Mutating a nanobody against a Moraxella equi PIN domain

The target was a PIN domain from Moraxella equi: MMASYLLDTHTLLWWWVCPSSLSANARAQIANKDNQIFISLINLWELGIKYQKGKLPIAQKAVEWFEILAKEDGFVILSTKLIHARTASSYQQAHSDPFDRMLVAQAECERLILSRPYQTLLTKQKTILVQCKL

The starting nanobody, numbered sequentially along its chain, was: QVQLQESGGGLVQAGGSLRLSCAASGTINSDYAVGWYRQAPGKERELVAGIFSEVKIPYADSVKSRFTISRDNAKNTVYLQMNSLKPEDTAVYYCAAFDLLEPGKDYWGQGTQVTVSS

The two are predicted to dock like this:
């Protein structure tokens, strides 16, 4: 049985840099060869912006090697379509992160399960980076 | 500071093998991504193989299954095993190390020539 996931940017980065920092369930879902894993040009854009702002130094090689890393993992890279942008612009939450809005819209339009850490896991990112020497 | 020195290049007939080595003067550990790049005359430098993390080892399509990158942290050395060489593999091969924690701290070797004769 194949399930289709779209990875959010933090999940994708941790999968490439430090998979042990993901929950066991997330790792199992991404590693399961019966699942089809999608990633997005929006992930690439978010990584690049955060690297340029000095907020995410580790993203440099994830951006440079994005396509080849995706190929090695067998991930499908989603392009941005008109319907994705139109859908993202229609959401009522004016204060949500524009990268997040686009990823949610892509997942909705393409009928994918958006894989993202729970909010508590996001607050632990600094601790996880130290543990993986990142 | 990390200094990188490649060795093992040379002339080889098509179908042959070479093993490139990249010795580092400073410690290159899991805080560094490492890679081999190549640049043929008139072409842009391209990634051949990299080690991004313990589990992510990307290869260019043109070398997949023929080349193997590895690292020996005890010896501070990165290797590129090149098998079934083709004339199209002719290039200067560069070893690189990239500090994942401090952007702009990229270290490059001087390059080693690999020439594959038909």
């Amino acid at each position: 049985m194949m399930a289709s996931y779209l990875l959010d940017t933090h999940t994708l980065l941790w999968w490439w840099v430090c998979p042990s920092s993901l929950s066991a369930n997330a790792r199992a879902q991404i590693a399961n060869k019966d699942n089809q894993i999608f990633i997005s040009l929006i992930n690439l854009w978010e990584l690049g912006i955060k690297y340029q702002k000095g907020k995410l130094p580790i993203a440099q090689k994830a951006v440079e090697w994005f396509e080849i890393l995706a190929k090695e993992d067998g991930f499908v890279i989603l392009s941005t379509k008109l319907i994705h942008a139109r859908t993202a612009s229609s959401y009522q939450q004016a204060h949500s992160d524009p990268f997040d809005r686009m990823l949610v819209a892509q997942a909705e339009c393409e009928r994918l399960i958006l894989s993202r850490p729970y909010q508590t896991l996001l607050t632990k990112q600094k601790t996880i980076l130290v543990q993986c020497k990142l | 500071q990390v200094q990188l020195q490649e060795s093992g290049g040379g002339l080889v007939q098509a179908g042959g093998s070479l093993r490139l080595s990249c010795a580092a003067s400073g410690t290159i550990n899991s805080d560094y991504a490492v890679g081999w790049y190549r640049q043929a005359p008139g072409k842009e430098r391209e990634l051949v193989a990299g080690i991004f993390s313990e589990v992510k080892i990307p290869y260019a399509d043109s070398v997949k299954s023929r080349f193997t990158i590895s690292r020996d942290n005890a010896k501070n050395t990165v290797y590129l095993q090149m098998n079934s060489l083709k004339p199209e593999d002719t290039a200067v091969y560069y070893c690189a190390a990239f500090d994942l924690l401090e952007p702009g701290k990229d270290y490059w070797g001087q390059g080693t020539q690999v020439t594959v004769s038909s």

Every structure and outcome here was computed rather than measured, with each effect judged from a model's prediction of the interface.

Round 1 tried F52→V in the binder's CDR2, where the phenylalanine lay against target W16, V17, K61, A62, W65 and L69. The mutation was expected to hurt. The model could no longer place the nanobody reliably, probably because valine was too short to span this broad, largely hydrophobic patch.

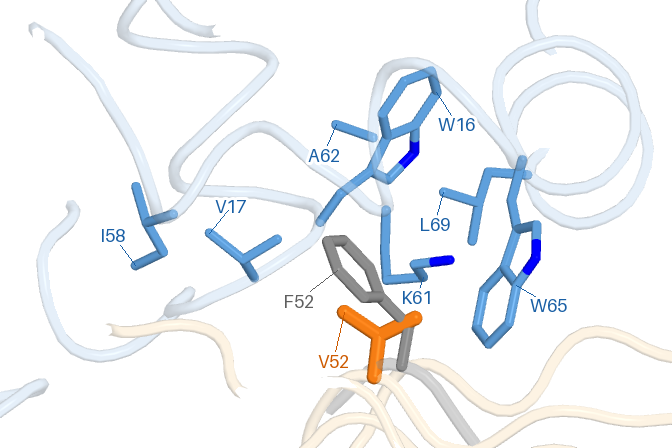
F52→V near target W16, V17, W65 and L69, with the old side chain gray, the new one orange and target residues blue. Only one of the repeated predictions is pictured each time, with dashes for its possible hydrogen bonds; the text follows the consensus of the predictions, so the two can differ.

Round 2 made F98→L + P103→I in CDR3. F98 had rested on target K61 and W65, and P103 on target Y51 and P57. The pair was expected to hurt, and left the binding mode uncertain. Both replacements were hydrophobic, so shape may have been the difficulty, though neither could be blamed individually.

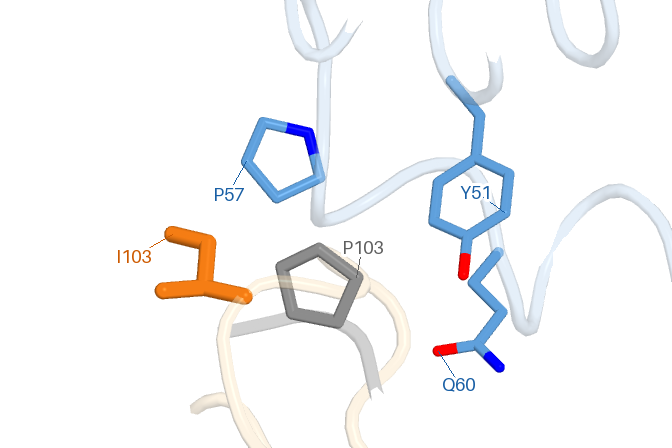
P103→I, overlaid on the earlier pose, near target Y51, P57 and Q60.

Round 3 combined S53→V + L100→W. In CDR2, S53 touched target V17 and hydrogen-bonded to the backbone of target W16, while CDR3's L100 met target I58 and K61. This too was expected to hurt. No dependable complex emerged. Valine lacks serine's hydroxyl and tryptophan needs more room than leucine, so either could have been responsible.

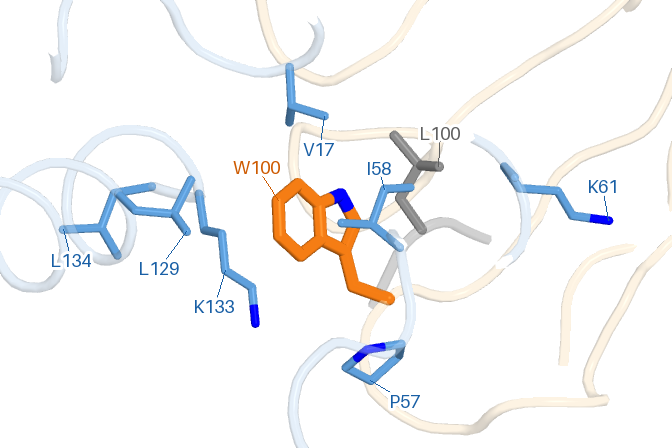
L100→W among target P57, I58, K61 and L129.

Round 4 tested G50→I, at a CDR2 glycine that only grazed target W65. The prediction was that it would hurt. With the pose now in doubt, a plausible reading was that a bulky, branched side chain did not fit beside the tryptophan.

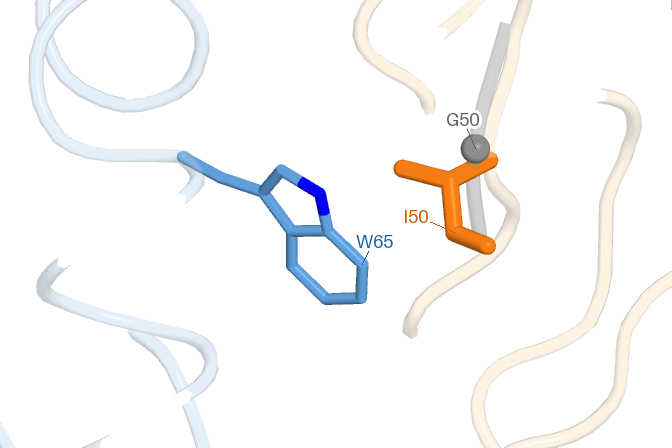
G50→I beside target W65.

In round 5 came K56→F. This CDR2 lysine lay along target W15 and W16 and formed a salt bridge with target D73. The swap was expected to hurt, and gave no trustworthy pose. A ring might suit the tryptophans, but it probably could not make up for losing the charge pair.

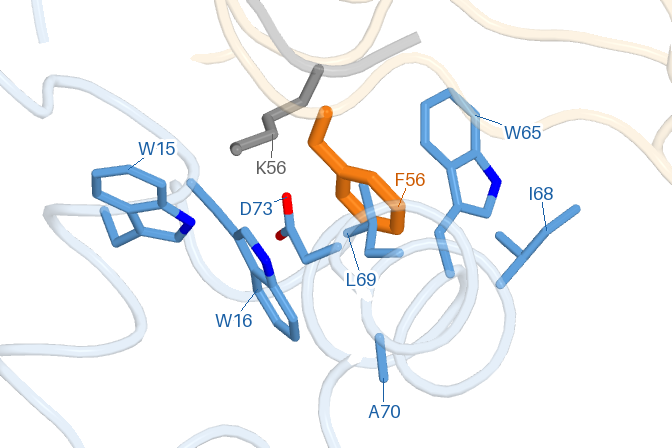
K56→F, overlaid on the earlier pose, near target W15, W16 and D73.

Round 6 made V34→T in CDR1, at a residue only marginally in contact with target W65. It was expected to make little difference and was not kept. Threonine stayed just as peripheral, and its similar shape probably left the interface undisturbed.

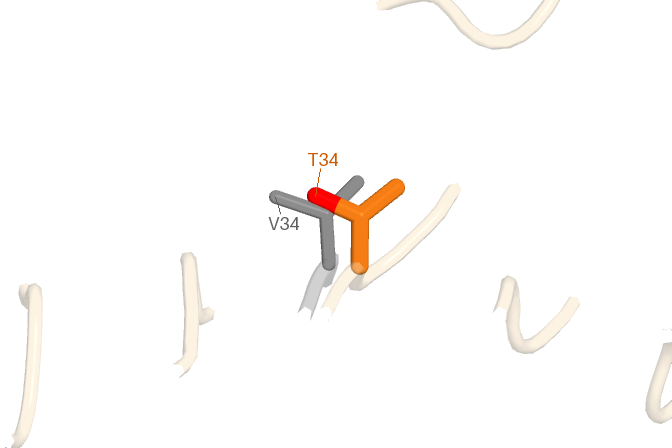
V34→T, with no target residue close enough to be drawn.

Round 7 paired Y59→N + L101→I. The backbone of Y59, in CDR2, hydrogen-bonded to target E72, and L101, in CDR3, leaned on target L134. Together they were expected to hurt. The model found no convincing arrangement, and the contacts did not explain why, since asparagine keeps the backbone group and isoleucine stays hydrophobic.

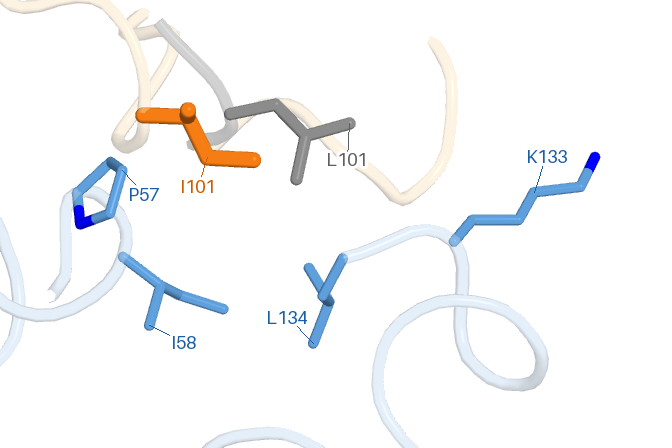
L101→I, overlaid on the earlier pose, near target I58, K133 and L134.

Round 8 brought S30→T + F98→K. S30, in CDR1, just brushed target K133, while F98 sat against target K61 and W65. The combination was expected to hurt, and its placement became unreliable. A new lysine might have been repelled by target K61, although the threonine's part was not tested separately.

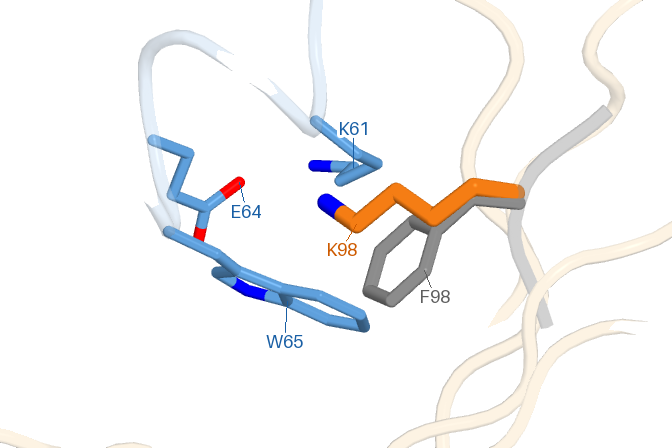
F98→K, overlaid on the earlier pose, near target K61, E64 and W65.

Round 9 tried F98→G alone, removing the ring that met target K61 and W65. This was expected to help, and the design became the running best. Glycine scarcely reached target K61, but binder A33 now touched that lysine and binder D106 formed a salt bridge with it, despite also nearing the like-charged target E64. Removing the ring may have let these neighbors close in.

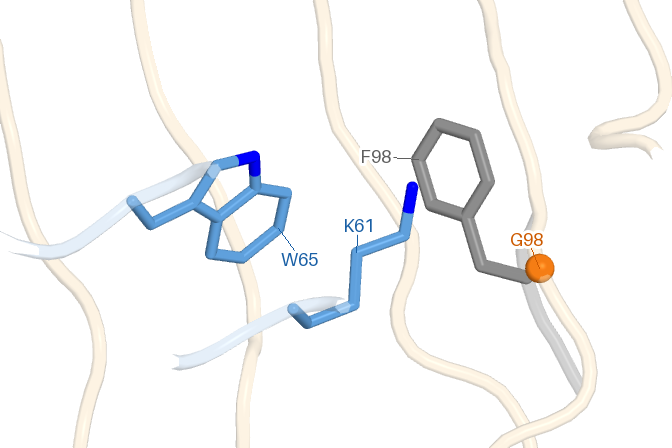
F98→G near target K61 and W65.

Round 10 added V34→M + P58→W to that design. V34 was at the fringe of target W65, and CDR2's P58 sat on target I68 and L69. The pair was expected to hurt badly. No credible pose remained. Tryptophan may have been too large against the target helix, or methionine may have disturbed the nanobody's own packing.

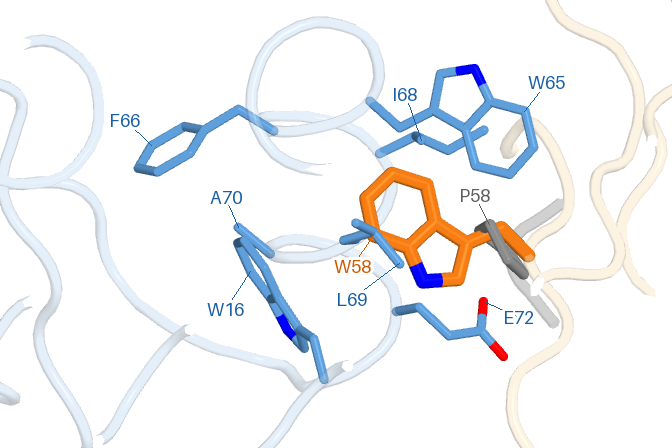
P58→W, overlaid on the earlier pose, near target W65, I68, L69 and E72.

Round 11 changed CDR3 with L101→F + G104→D. In the running best, L101 contacted target K126 and L129, and G104 skimmed target Y51 and Q60. These mutations were also expected to hurt a great deal, and the model could not settle on a complex. Added bulk, added charge or the loss of glycine's flexibility could each have upset the loop.

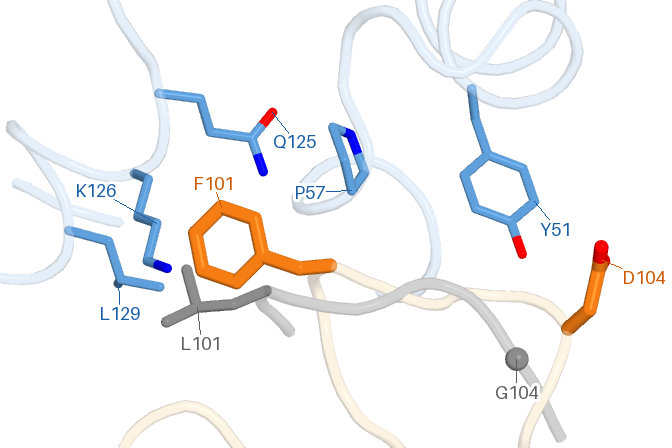
L101→F + G104→D, overlaid on the earlier pose, near target Y51, P57, K126 and L129.

Round 12 enlarged side chains with F52→W + L100→F. F52 covered the patch around target W16, W65 and L69, while L100 touched target I58 and K61 and shared a backbone-to-backbone hydrogen bond with that isoleucine. The change was expected to hurt severely. The pose was uncertain, perhaps because larger rings crowded a region both residues already occupied.

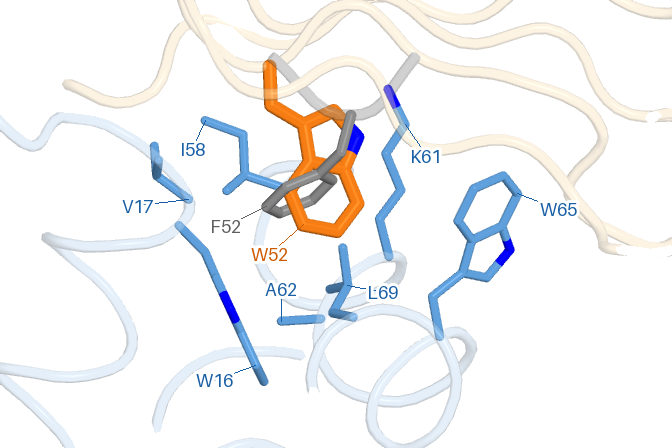
F52→W among target W16, V17, K61, W65 and L69.

Round 13 tested I51→Y, at a CDR2 residue that hardly met target W65. It was expected to hurt heavily, with no reliable placement. So faint a contact could not account for that, and tyrosine may instead have disrupted the support beneath the loop.

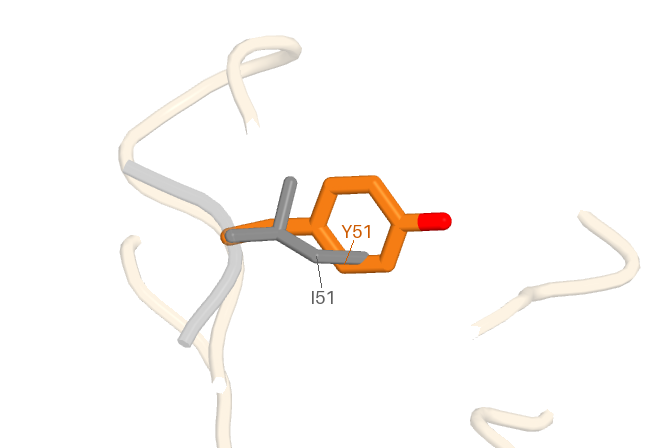
I51→Y, overlaid on the earlier pose, with no target residue close enough to be drawn.

Round 14 made P58→A, where the proline rested on target I68 and L69. The mutation was expected to help and was carried forward. Alanine kept those contacts and added target E72. Binder K56 traded target W15 for L69, while binder A33 lost target K61 and binder L101 lost target L129. A smaller, less constrained residue may have seated CDR2 more comfortably against the helix.

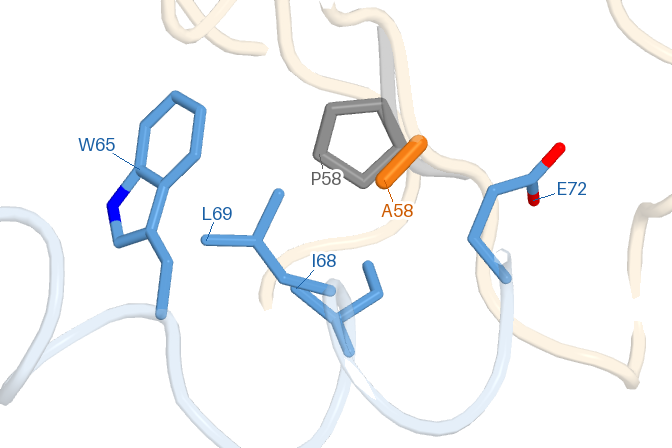
P58→A near target I68, L69 and E72.

Round 15 combined G50→S + F52→M. The glycine was only just within reach of target W65, and the phenylalanine contacted target W16, I58, K61, A62, W65 and L69. The pair was expected to help, giving a new running best. Serine now pressed on target W65, and methionine lay against target W16, V17, K61 and L69. Binder A33 regained target K61, binder K56 shifted from target L69 back to W15, and binder P103 reached target Y51, while binder L100 stopped packing against target I58.

Serine may have filled a small gap, and methionine, longer than valine, could still cover much of the patch. The credit could not be divided between them.

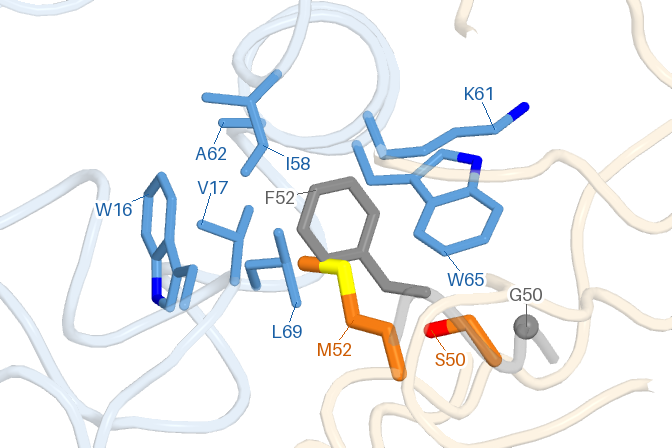
G50→S + F52→M near target W16, V17, K61, W65 and L69.

Round 16 tried M52→F + G98→F, restoring both original rings. M52 touched target W16, V17, K61 and L69, and G98 had no consistent partner. This was expected to help, and both were kept. F52 extended the methionine's contacts to target I58, A62 and W65, and F98 again met target K61 and W65. Binder K56 left target W15 to lie on L69 and hydrogen-bond to its backbone, and binder L100 recovered target I58. Binder A33 lost target K61, and binder G104 lost a backbone hydrogen bond to target Q60.

Fuller hydrophobic coverage was a plausible reason. Removing F98 had earlier been favorable, so either its value depended on its surroundings, which now included S50 and A58, or F52 carried the gain.

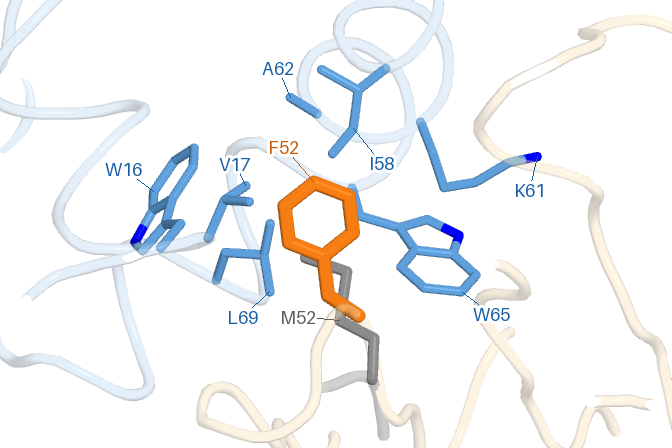
M52→F among target W16, V17, I58, A62, W65 and L69.

Round 17 made D31→N + P103→G. In the running best, CDR1's D31 formed a salt bridge with target K133, and P103 rested on target P57. The two were expected to help and were adopted. Both new residues made only glancing contact, N31 with target K133 and L134, and G103 with target P57. However, binder F98 moved off target W65 onto P57 and Q60, and binder D106 formed a salt bridge with target K61. A more flexible CDR3 may have allowed this rearrangement, though neither mutation was tested alone.

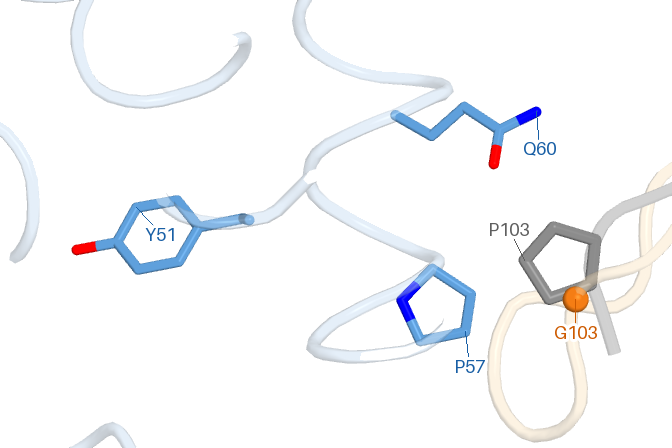
P103→G near target Y51, P57 and Q60.

Round 18 tested S50→D + D106→S. S50 lay against target W65, and CDR3's D106 paired with target K61 while sitting near target E64. The pair was expected to hurt substantially, and the complex lost its well-defined pose. Burying a charge beside tryptophan and giving up a salt bridge were both plausible causes.

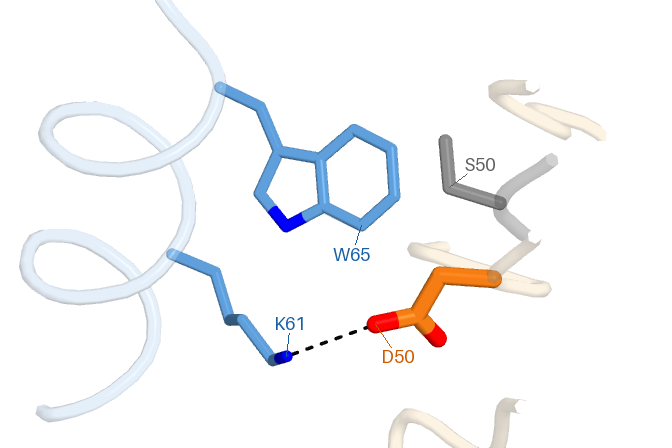
S50→D near target K61 and W65.

The overall best came from round 17 and differed from the start by D31→N + G50→S + P58→A + P103→G. It was predicted to be far better than the starting design, with a confidently modelled interface.

Its sequence was: QVQLQESGGGLVQAGGSLRLSCAASGTINSNYAVGWYRQAPGKERELVASIFSEVKIAYADSVKSRFTISRDNAKNTVYLQMNSLKPEDTAVYYCAAFDLLEGGKDYWGQGTQVTVSS

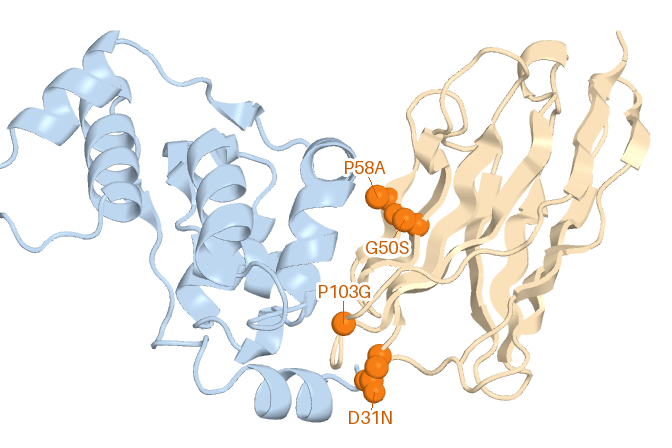
The whole final complex, with the target pale blue, the binder pale orange and the side chains that differ from the start as orange spheres.

What the predictions favored was hydrophobic coverage of the target's helical surface around W16, V17, W65, I68 and L69. Binder F52 was central, with methionine a workable substitute alongside S50, and the small S50 and A58 fitted close by. In the framework, binder L47 lay on target W65 and I68 and binder Y37 hydrogen-bonded to target E64 and W65, though neither was varied. Polar anchors ringed this core: binder S53 to the backbone of target W16, binder K56 to target D73, binder K64 and the Y59 backbone to target E72, and binder D106 to target K61. In CDR3, the favored design had leucines at 100 and 101 against target I58 and L129, and glycine at 103, while position 98 accepted phenylalanine or glycine depending on context.

The single mutations argued against valine at binder position 52, isoleucine at 50, tyrosine at 51 and replacing the charge at 56 with a ring. With less certainty, the paired ones argued against larger rings at 52, 58, 100 and 101, and against new charges at 50, 98 and 104.